Interviewer: The target is the thioesterase domain-containing protein from Actinoplanes utahensis.

Target sequence: MTGNGDEGSDRAALSGVELLRAHVHAQDRPAHIGDLLNIRVVSIEEGSVVFELDAEPRFANYNRTLHGGLYATLLDSAMGCAAQSALAAGLTCTALEIKVNFVRTVPVDGRRLVAVGKVIHLGRQIVTVEGTVRDNEDRIVAHGTSTCLVTPAAL

Starting binder: SDDYRREARRIYRELLRLRKEVRRKIRYYRRRIRDGGGGDDDDDDDAFDLRFAEVYLKILEKVLREYKNVNDEAQFRKFRRKAKVLRRIARRRL

The predicted pose of the binder on its target:
């Protein structure tokens, strides 16, 4: 039985991975970009997260392929959450930079994309992370890195 | 009722001592940056340590202000939990 063991005041004691899992199951959390884009969580593990997104026609650029911003948003989300999932209770992180390399265009025909975010190095103040996006044929379509600054979380 | 108030006062005094220590660390890092100090470690840049301590102090000061709102056991448990997290972070990171 999972709780809503999130009794509000207990969130301060949740590790980063526990906090992320609690957010996925929260019923009344504010909407965020993942809701708008229908980014779905496949898995959350310490230092590693997997998300997916469908390449819908509404995400097209002028050339009618997946907009570069969608890769960037998906990677930023996966890498940021991977960093968060590696942090102890009471800590959060914020991206200082993100780099995205676009490898392959994607048709906006609804095909599924899978993003994996992983921690490269968990430092005291800085977490470095990497991510990949693969299409429905398991081909890399984009990859990236990010540097995240660790700060105390609001309590 | 008196038990939680007494314990809250004890925690409050402990957080006041912690605030003094954090302020001292902030002055230390500011001095090192002004004097051209800084680590070559990828994690130990004095600027990042200073930023961490400054954010920590703001949160600590907010929790200190919340002490005056500890009027029942539910508010005490919230206060105690926040204080516990703050102390753990200080021990590990400051």
């Amino acid at each position: 039985m999972t709780g809503n063991g999130d009794e509000g005041s207990d969130r301060a004691a949740l590790s980063g991975v526990e906090l992320l899992r609690a957010h996925v199951h929260a019923q009344d959390r504010p909407a965020h970009i993942g809701d708008l884009l229908n980014i779905r969580v496949v898995s959350i593990e310490e230092g590693s997260v997997v998300f997916e997104l469908d390449a819908e026609p509404r995400f097209a650029n002028y050339n009618r392929t997946l907009h570069g911003g969608l890769y960037a948003t998906l990677l930023d989300s996966a890498m940021g959450c991977a960093a968060q999932s590696a942090l102890a209770a009471g800590l959060t992180c914020t991206a200082l930079e993100i780099k995205v390399n676009f490898v392959r265009t994607v048709p906006v025909d609804g095909r599924r994309l899978v993003a994996v975010g992983k921690v490269i190095h968990l430092g005291r103040q800085i977490v470095t992370v990497e991510g990949t996006v693969r299409d429905n044929e398991d081909r890399i379509v984009a990859h990236g890195t990010s540097t995240c600054l660790v700060t105390p979380a609001a309590l | 009722s008196d038990d939680y108030r007494r314990e809250a006062r004890r925690i409050y005094r402990e957080l006041l001592r912690l605030r003094k220590e954090v302020r001292r660390k902030i002055r230390y890092y500011r001095r090192r940056i002004r004097d051209g100090g800084g680590g070559d470690d990828d994690d130990d840049d004095d600027a990042f340590d200073l930023r961490f301590a400054e954010v920590y102090l703001k949160i600590l000061e907010k929790v200190l202000r919340e002490y005056k709102n500890v009027n029942d056991e539910a508010q005490f448990r919230k206060f105690r939990r926040k204080a516990k997290v703050l102390r753990r972070i200080a021990r590990r990171r400051l």

Designer: Every structure and binding outcome here is a computed prediction, not a measurement.

Interviewer: What does Asp44Lys + Phe52Met do to the binder?

Designer: Predicted binding is weaker. Asp44, in a loop, has no stable contact, while Phe52 in helix 2 rests against the target's Leu91, Val150, Thr151 and Pro152. The variant cannot be placed reliably. Losing that broad ring is a plausible cause, but the charge reversal may also matter.

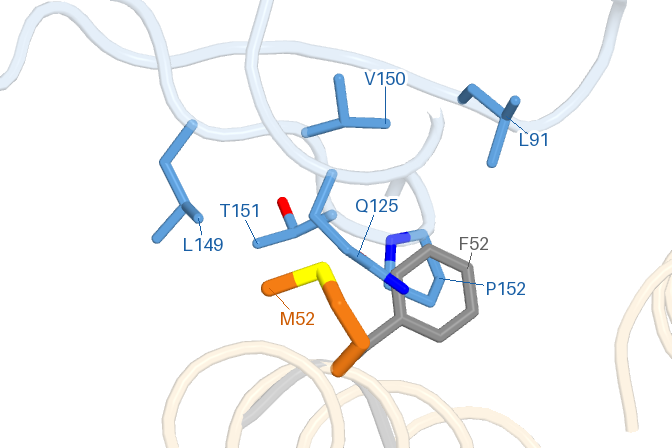
Phe52Met laid onto the earlier pose near the target's Leu91 and Val150 to Pro152, with the old side chain gray, the new one orange and target residues blue. Here and below, any dashes link polar atoms that lie close in one sampled model; the description keeps to bonds found in a majority of the models.

Interviewer: And Arg92Leu?

Designer: It is predicted to be harmful. Arg92, in helix 3, only grazes the target's Ala88, and with leucine the binding position becomes uncertain. So faint a contact doesn't explain the loss.

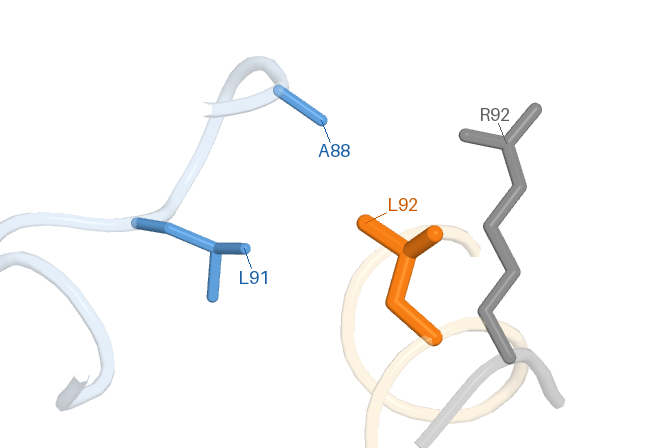
Arg92Leu beside the target's Ala88 and Leu91.

Interviewer: How about Ile59Met?

Designer: The variant is less likely to bind, by the model. Ile59, in helix 2, lies against the target's Pro152 and Leu155, while the methionine version finds no dependable fit. Both residues are hydrophobic, so a compact, branched side chain may suit this spot better than a long, flexible one.

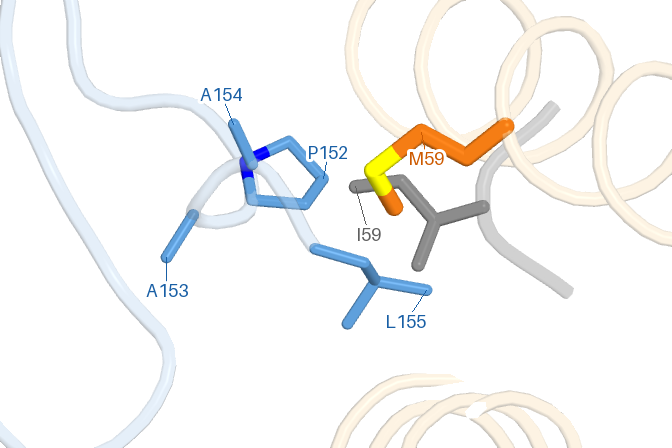
Ile59Met near the target's Pro152 to Leu155.

Interviewer: What about Tyr56Lys + Ile89Val?

Designer: The pair is predicted to be deleterious. In the baseline, Tyr56 in helix 2 meets the target's Pro152, and Ile89 in helix 3 covers its Gly90 and Leu91. One swap trades a ring for a charge and the other removes a carbon. The resulting arrangement is uncertain, and neither can be blamed alone.

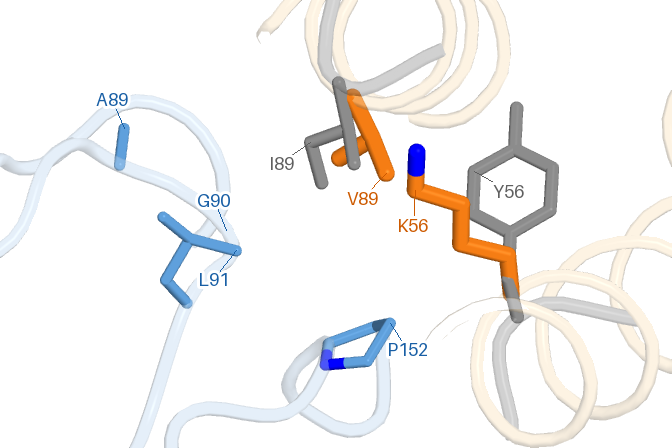
Tyr56Lys + Ile89Val laid onto the earlier pose, with the target's Gly90, Leu91 and Pro152.

Interviewer: What happens with Arg81Met + Leu86Arg?

Designer: Predicted binding is weaker again. Both sit in helix 3, where Arg81 hydrogen-bonds to the target's Ser9 and forms a salt bridge with its Asp10, and Leu86 touches its Leu155. Methionine cannot make that bridge, and arginine brings charge to a hydrophobic contact. Either could be why no clear complex emerges.

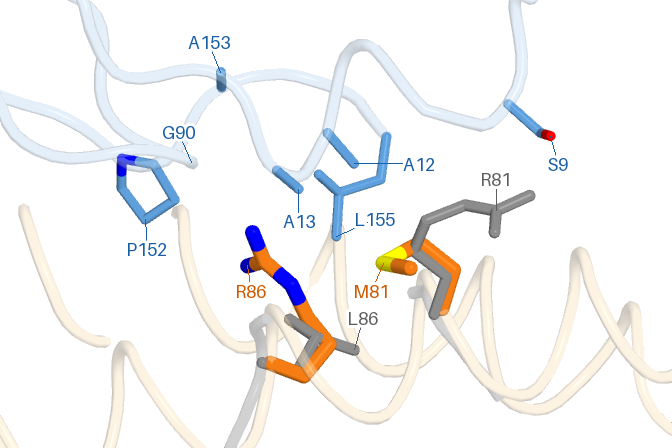
Arg81Met + Leu86Arg laid onto the earlier pose, with the target's Ser9, Ala12 and Leu155.

Interviewer: And Arg88Ala?

Designer: That swap is predicted to be harmful. Arg88, in helix 3, just brushes the target's Ala89, and the alanine variant has no trustworthy placement. Arginine's reach or charge may matter, though the contact itself says little.

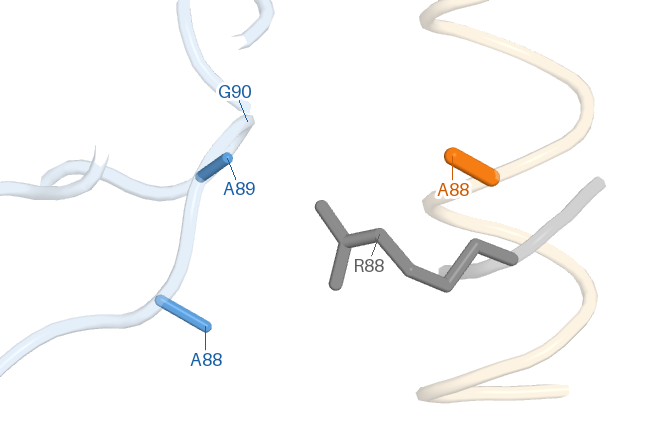
Arg88Ala beside the target's Ala88 to Gly90.

Interviewer: What about Lys78Arg + Arg92Asp?

Designer: This variant is more likely to bind, by the model, and becomes the baseline. Arg78, in helix 3, touches the target's Ser9 as lysine did. Position 92 exchanges a glancing contact with the target's Ala88 for one with its Arg124, where a negative charge could be welcome. However, the binder's Arg81 loses its hydrogen bond to the Ser9 backbone and its close packing with Asp10, keeping the salt bridge. The contacts don't clearly explain the gain or assign it to either swap.

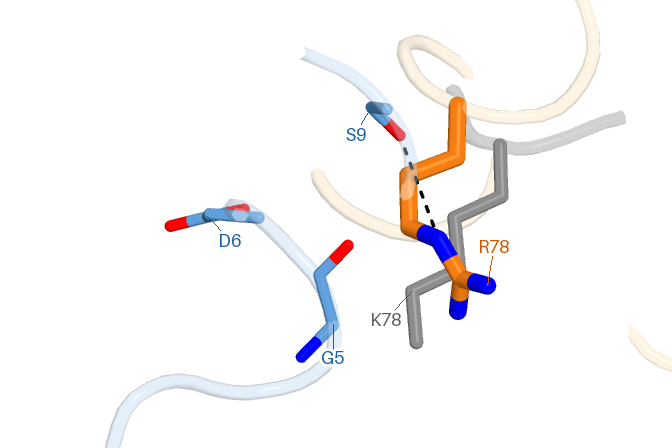
Lys78Arg near the target's Gly5, Asp6 and Ser9.

Interviewer: How does Tyr56Phe + Arg88Phe fare?

Designer: Predicted binding is much weaker. In this baseline Arg88 hydrogen-bonds to the backbone of the target's Ala89, which a phenylalanine side chain cannot do. Tyr56, against the target's Pro152, loses its hydroxyl too. The model cannot settle on a complex, and the two effects can't be separated.

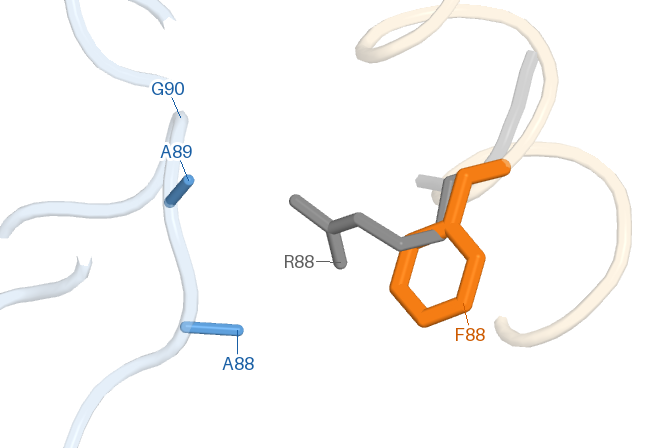
Arg88Phe laid onto the earlier pose, with the target's Ala88 to Gly90.

Interviewer: And Val55Arg?

Designer: It is predicted to be neutral, so the baseline stays. Val55, in helix 2, touches the target's Pro152. Arginine keeps that contact and adds a hydrogen bond to the proline's backbone, but an exposed bond competes with water and may be worth little.

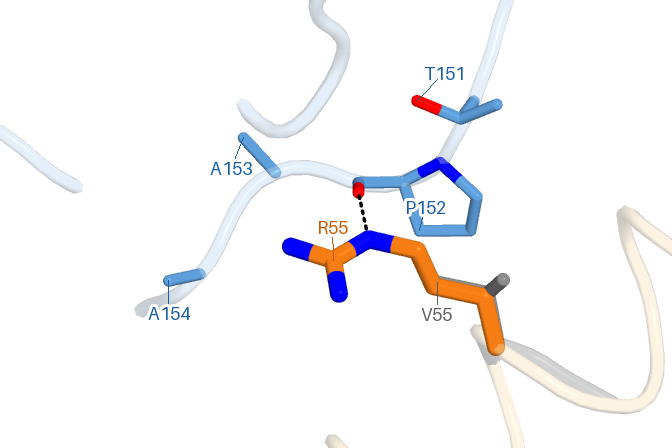
Val55Arg near the target's Thr151 to Ala154.

Interviewer: What does Phe52Tyr do?

Designer: It is predicted to be strongly deleterious. Phe52 nestles among the target's Leu91, Val150, Thr151 and Pro152, and one added hydroxyl leaves the variant without a convincing fit. The site probably lacks room or a partner for that polar group.

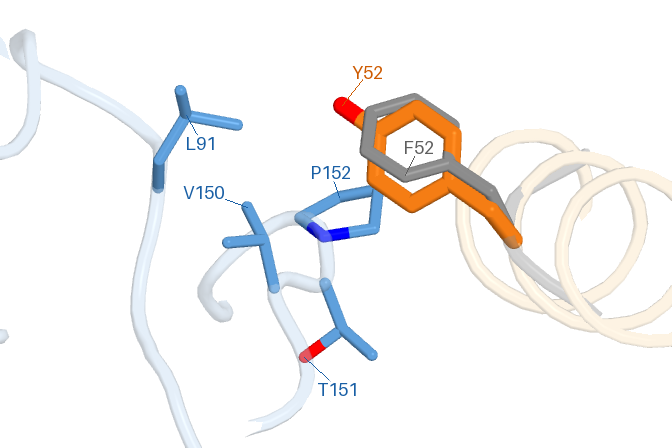
Phe52Tyr laid onto the earlier pose, with the target's Leu91 and Val150 to Pro152.

Interviewer: What about Phe48Pro + Phe52Ile?

Designer: The variant is far less likely to bind, by the model. Phe48 covers the target's Gln125, Ile126 and Leu149, so helix 2 loses both that ring and the one by Leu91 and Pro152. Proline can also disrupt a helix. No reliable placement remains, and either swap could be responsible.

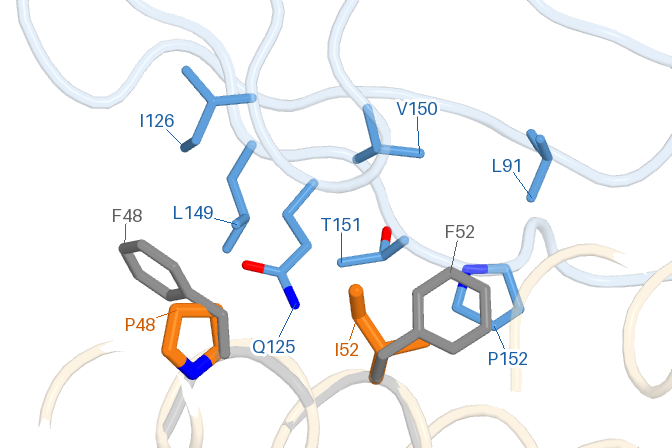
Phe48Pro + Phe52Ile laid onto the earlier pose, with the target's Leu91, Ile126, Leu149 and Pro152.

Interviewer: And Asp49Lys + Arg81Val?

Designer: Together they are predicted to be very harmful. Asp49, in helix 2, hydrogen-bonds to the target's Gln125, and Arg81 pairs with its Asp10. Valine cannot keep that salt bridge, and lysine might be repelled by the target's nearby Arg124. With the complex so uncertain, both remain guesses.

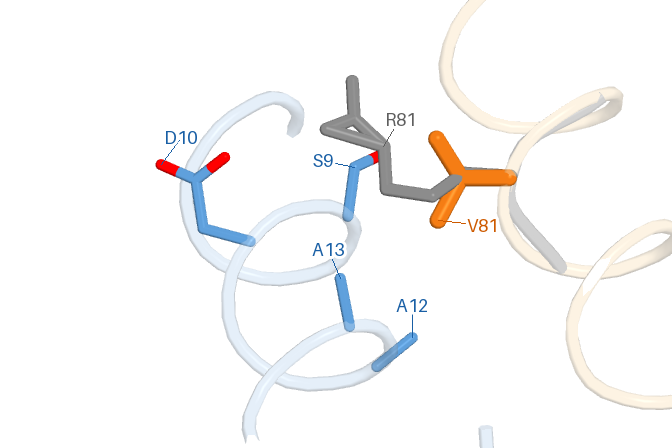
Arg81Val laid onto the earlier pose, with the target's Ser9, Asp10 and Ala13.

Interviewer: How about Asp49His?

Designer: That is predicted to be harmless, with no real gain, and isn't kept. Histidine preserves aspartate's hydrogen bond to the target's Gln125 and also leans against that residue. A negative charge seems dispensable here when the bond survives.

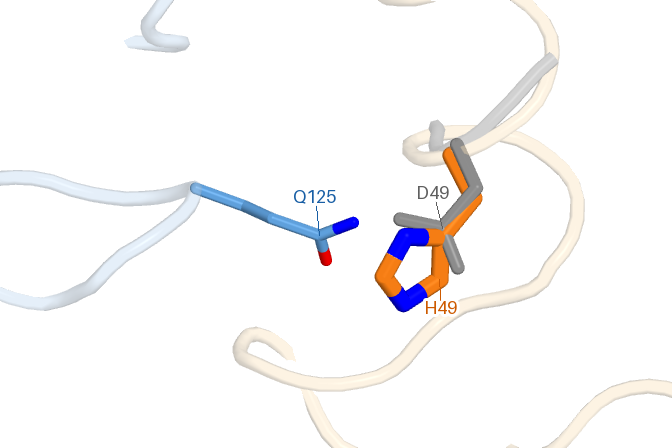
Asp49His beside the target's Gln125.

Interviewer: What happens with Val55Arg + Ile89Val + Arg93Gln?

Designer: Predicted binding is stronger, and all three enter the baseline. Arg55 again adds a hydrogen bond to the target's Pro152 backbone, and Val89 keeps isoleucine's contacts with Gly90 and Leu91. At the end of helix 3, Arg93 lay against the target's Arg124 and bonded to its backbone. Gln93 instead touches Leu91 and bonds to Arg124 through its own backbone, perhaps relieving repulsion between like charges.

Elsewhere, the binder's Lys62 gains a hydrogen bond to the target's Leu155 backbone, and its Val85 reaches Ala89. The binder's Phe48, Tyr56 and Arg88 loosen from the target's Ile126, Pro152 and Ala89, respectively. Val55Arg was neutral alone, which points to the other swaps or the combination.

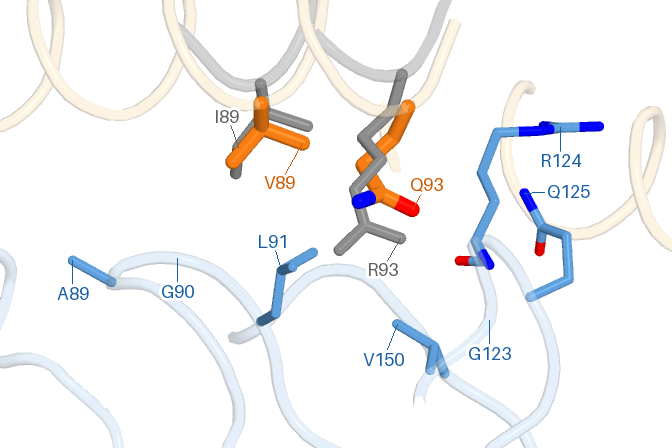
Ile89Val + Arg93Gln near the target's Gly90, Leu91 and Arg124.

Interviewer: And Tyr56Ile?

Designer: By the model, it is far less likely to bind. Tyr56 only skims the target's Pro152 in this baseline, and isoleucine actually makes fuller contact, while the binder's Val89 loses the target's Leu91. Tyrosine may help hold the helices in position, but the contacts don't account for so large a drop.

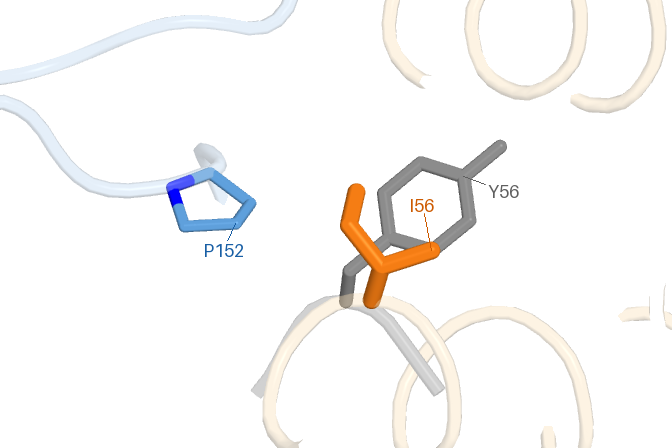
Tyr56Ile beside the target's Pro152.

Interviewer: What does Arg51Tyr do?

Designer: It is predicted to be beneficial and joins the baseline. Arg51, in helix 2, has no lasting contact, whereas tyrosine lies against the target's Leu149 and Thr151. The ring probably helps by covering more of that strand's nonpolar surface. The binder's Phe48 also regains the target's Ile126, and the backbone of its Asp45 bonds to Gln125. These gains appear to outweigh losing Arg55's hydrogen bond to the target's Pro152 and Val85's contact with its Ala89.

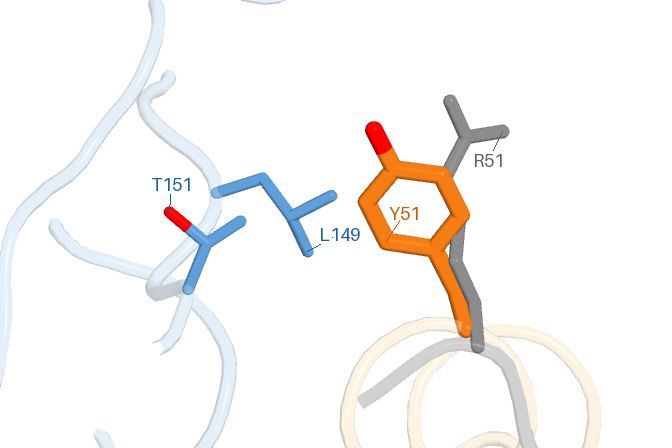
Arg51Tyr with the target's Leu149 and Thr151.

Interviewer: What about Tyr56Phe + Asp92Pro?

Designer: Predicted binding is much weaker. Position 56 still touches the target's Pro152 and position 92 still grazes its Arg124, so the contacts offer no explanation. Proline may distort the end of helix 3, or the tyrosine hydroxyl may matter. Phe56 has now appeared in two losing pairs, but never alone.

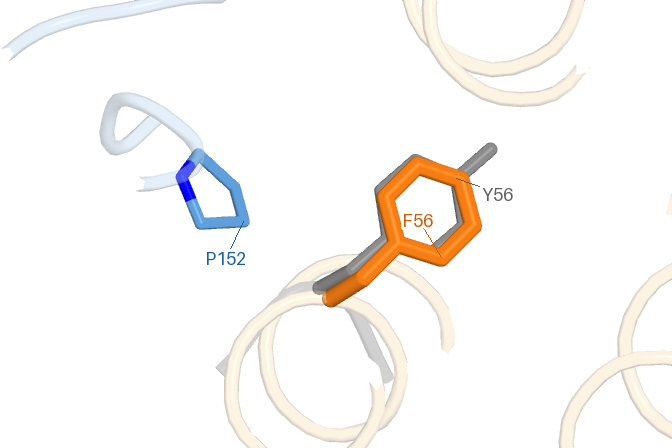
Tyr56Phe beside the target's Pro152.

Interviewer: And Ile59Val?

Designer: The swap is predicted to be neutral, leaving the baseline unchanged. Valine gives up isoleucine's contact with the target's Pro152 but keeps Leu155. Unlike methionine, it is compact and branched, which may be enough here.

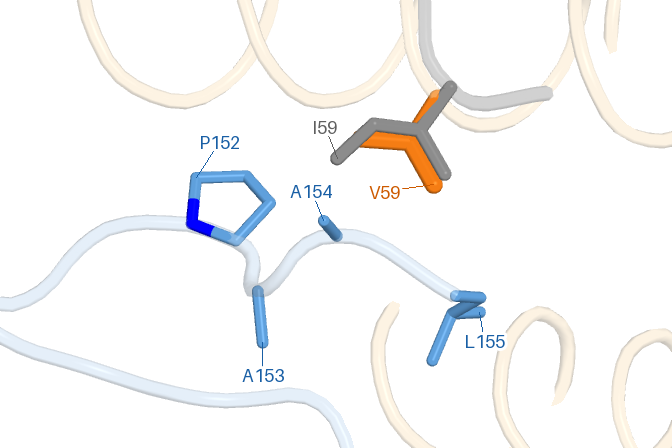
Ile59Val near the target's Pro152 to Leu155.

Interviewer: Which design comes out best overall?

Designer: The one carrying Arg51Tyr + Val55Arg + Lys78Arg + Ile89Val + Arg92Asp + Arg93Gln. Its predicted binding is far stronger than the starting binder's, and its interface is modelled with confidence.

Final binder: SDDYRREARRIYRELLRLRKEVRRKIRYYRRRIRDGGGGDDDDDDDAFDLYFAERYLKILEKVLREYKNVNDEAQFRRFRRKAKVLRRVARDQL

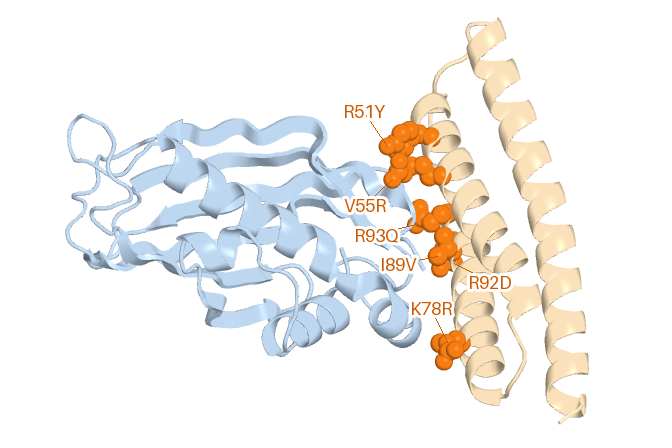
The whole final complex, with the target pale blue, the binder pale orange and side chains that differ from the start as orange spheres.

Interviewer: What does this target want from a binder?

Designer: The predictions favor aromatic rings on binder helix 2 covering the target's Leu91, Ile126 and Leu149 to Pro152. That means phenylalanine at 48 and especially 52, with tyrosine at 51 and 56. A branched hydrophobic residue suits 59, joining the binder's Val85 and Leu86 around the target's Leu155, while its Val89 covers Gly90 and Leu91.

At the edges, they favor polar partners: binder Arg81 for the target's Asp10, Arg88 for its Ala89 backbone, and aspartate or histidine at 49 for its Gln125. The binder's Asp44 and Asp49 both pair with the target's Arg124 in the final model, and less positive charge at 92 and 93 may help there, though those swaps came only in combinations.

The predictions argue against tyrosine at 52, isoleucine at 56, methionine at 59, alanine at 88 and leucine at 92. Prolines in the helices and removal of Arg81 also look risky, though only from combined swaps. An extra contact alone is no guarantee of stronger predicted binding.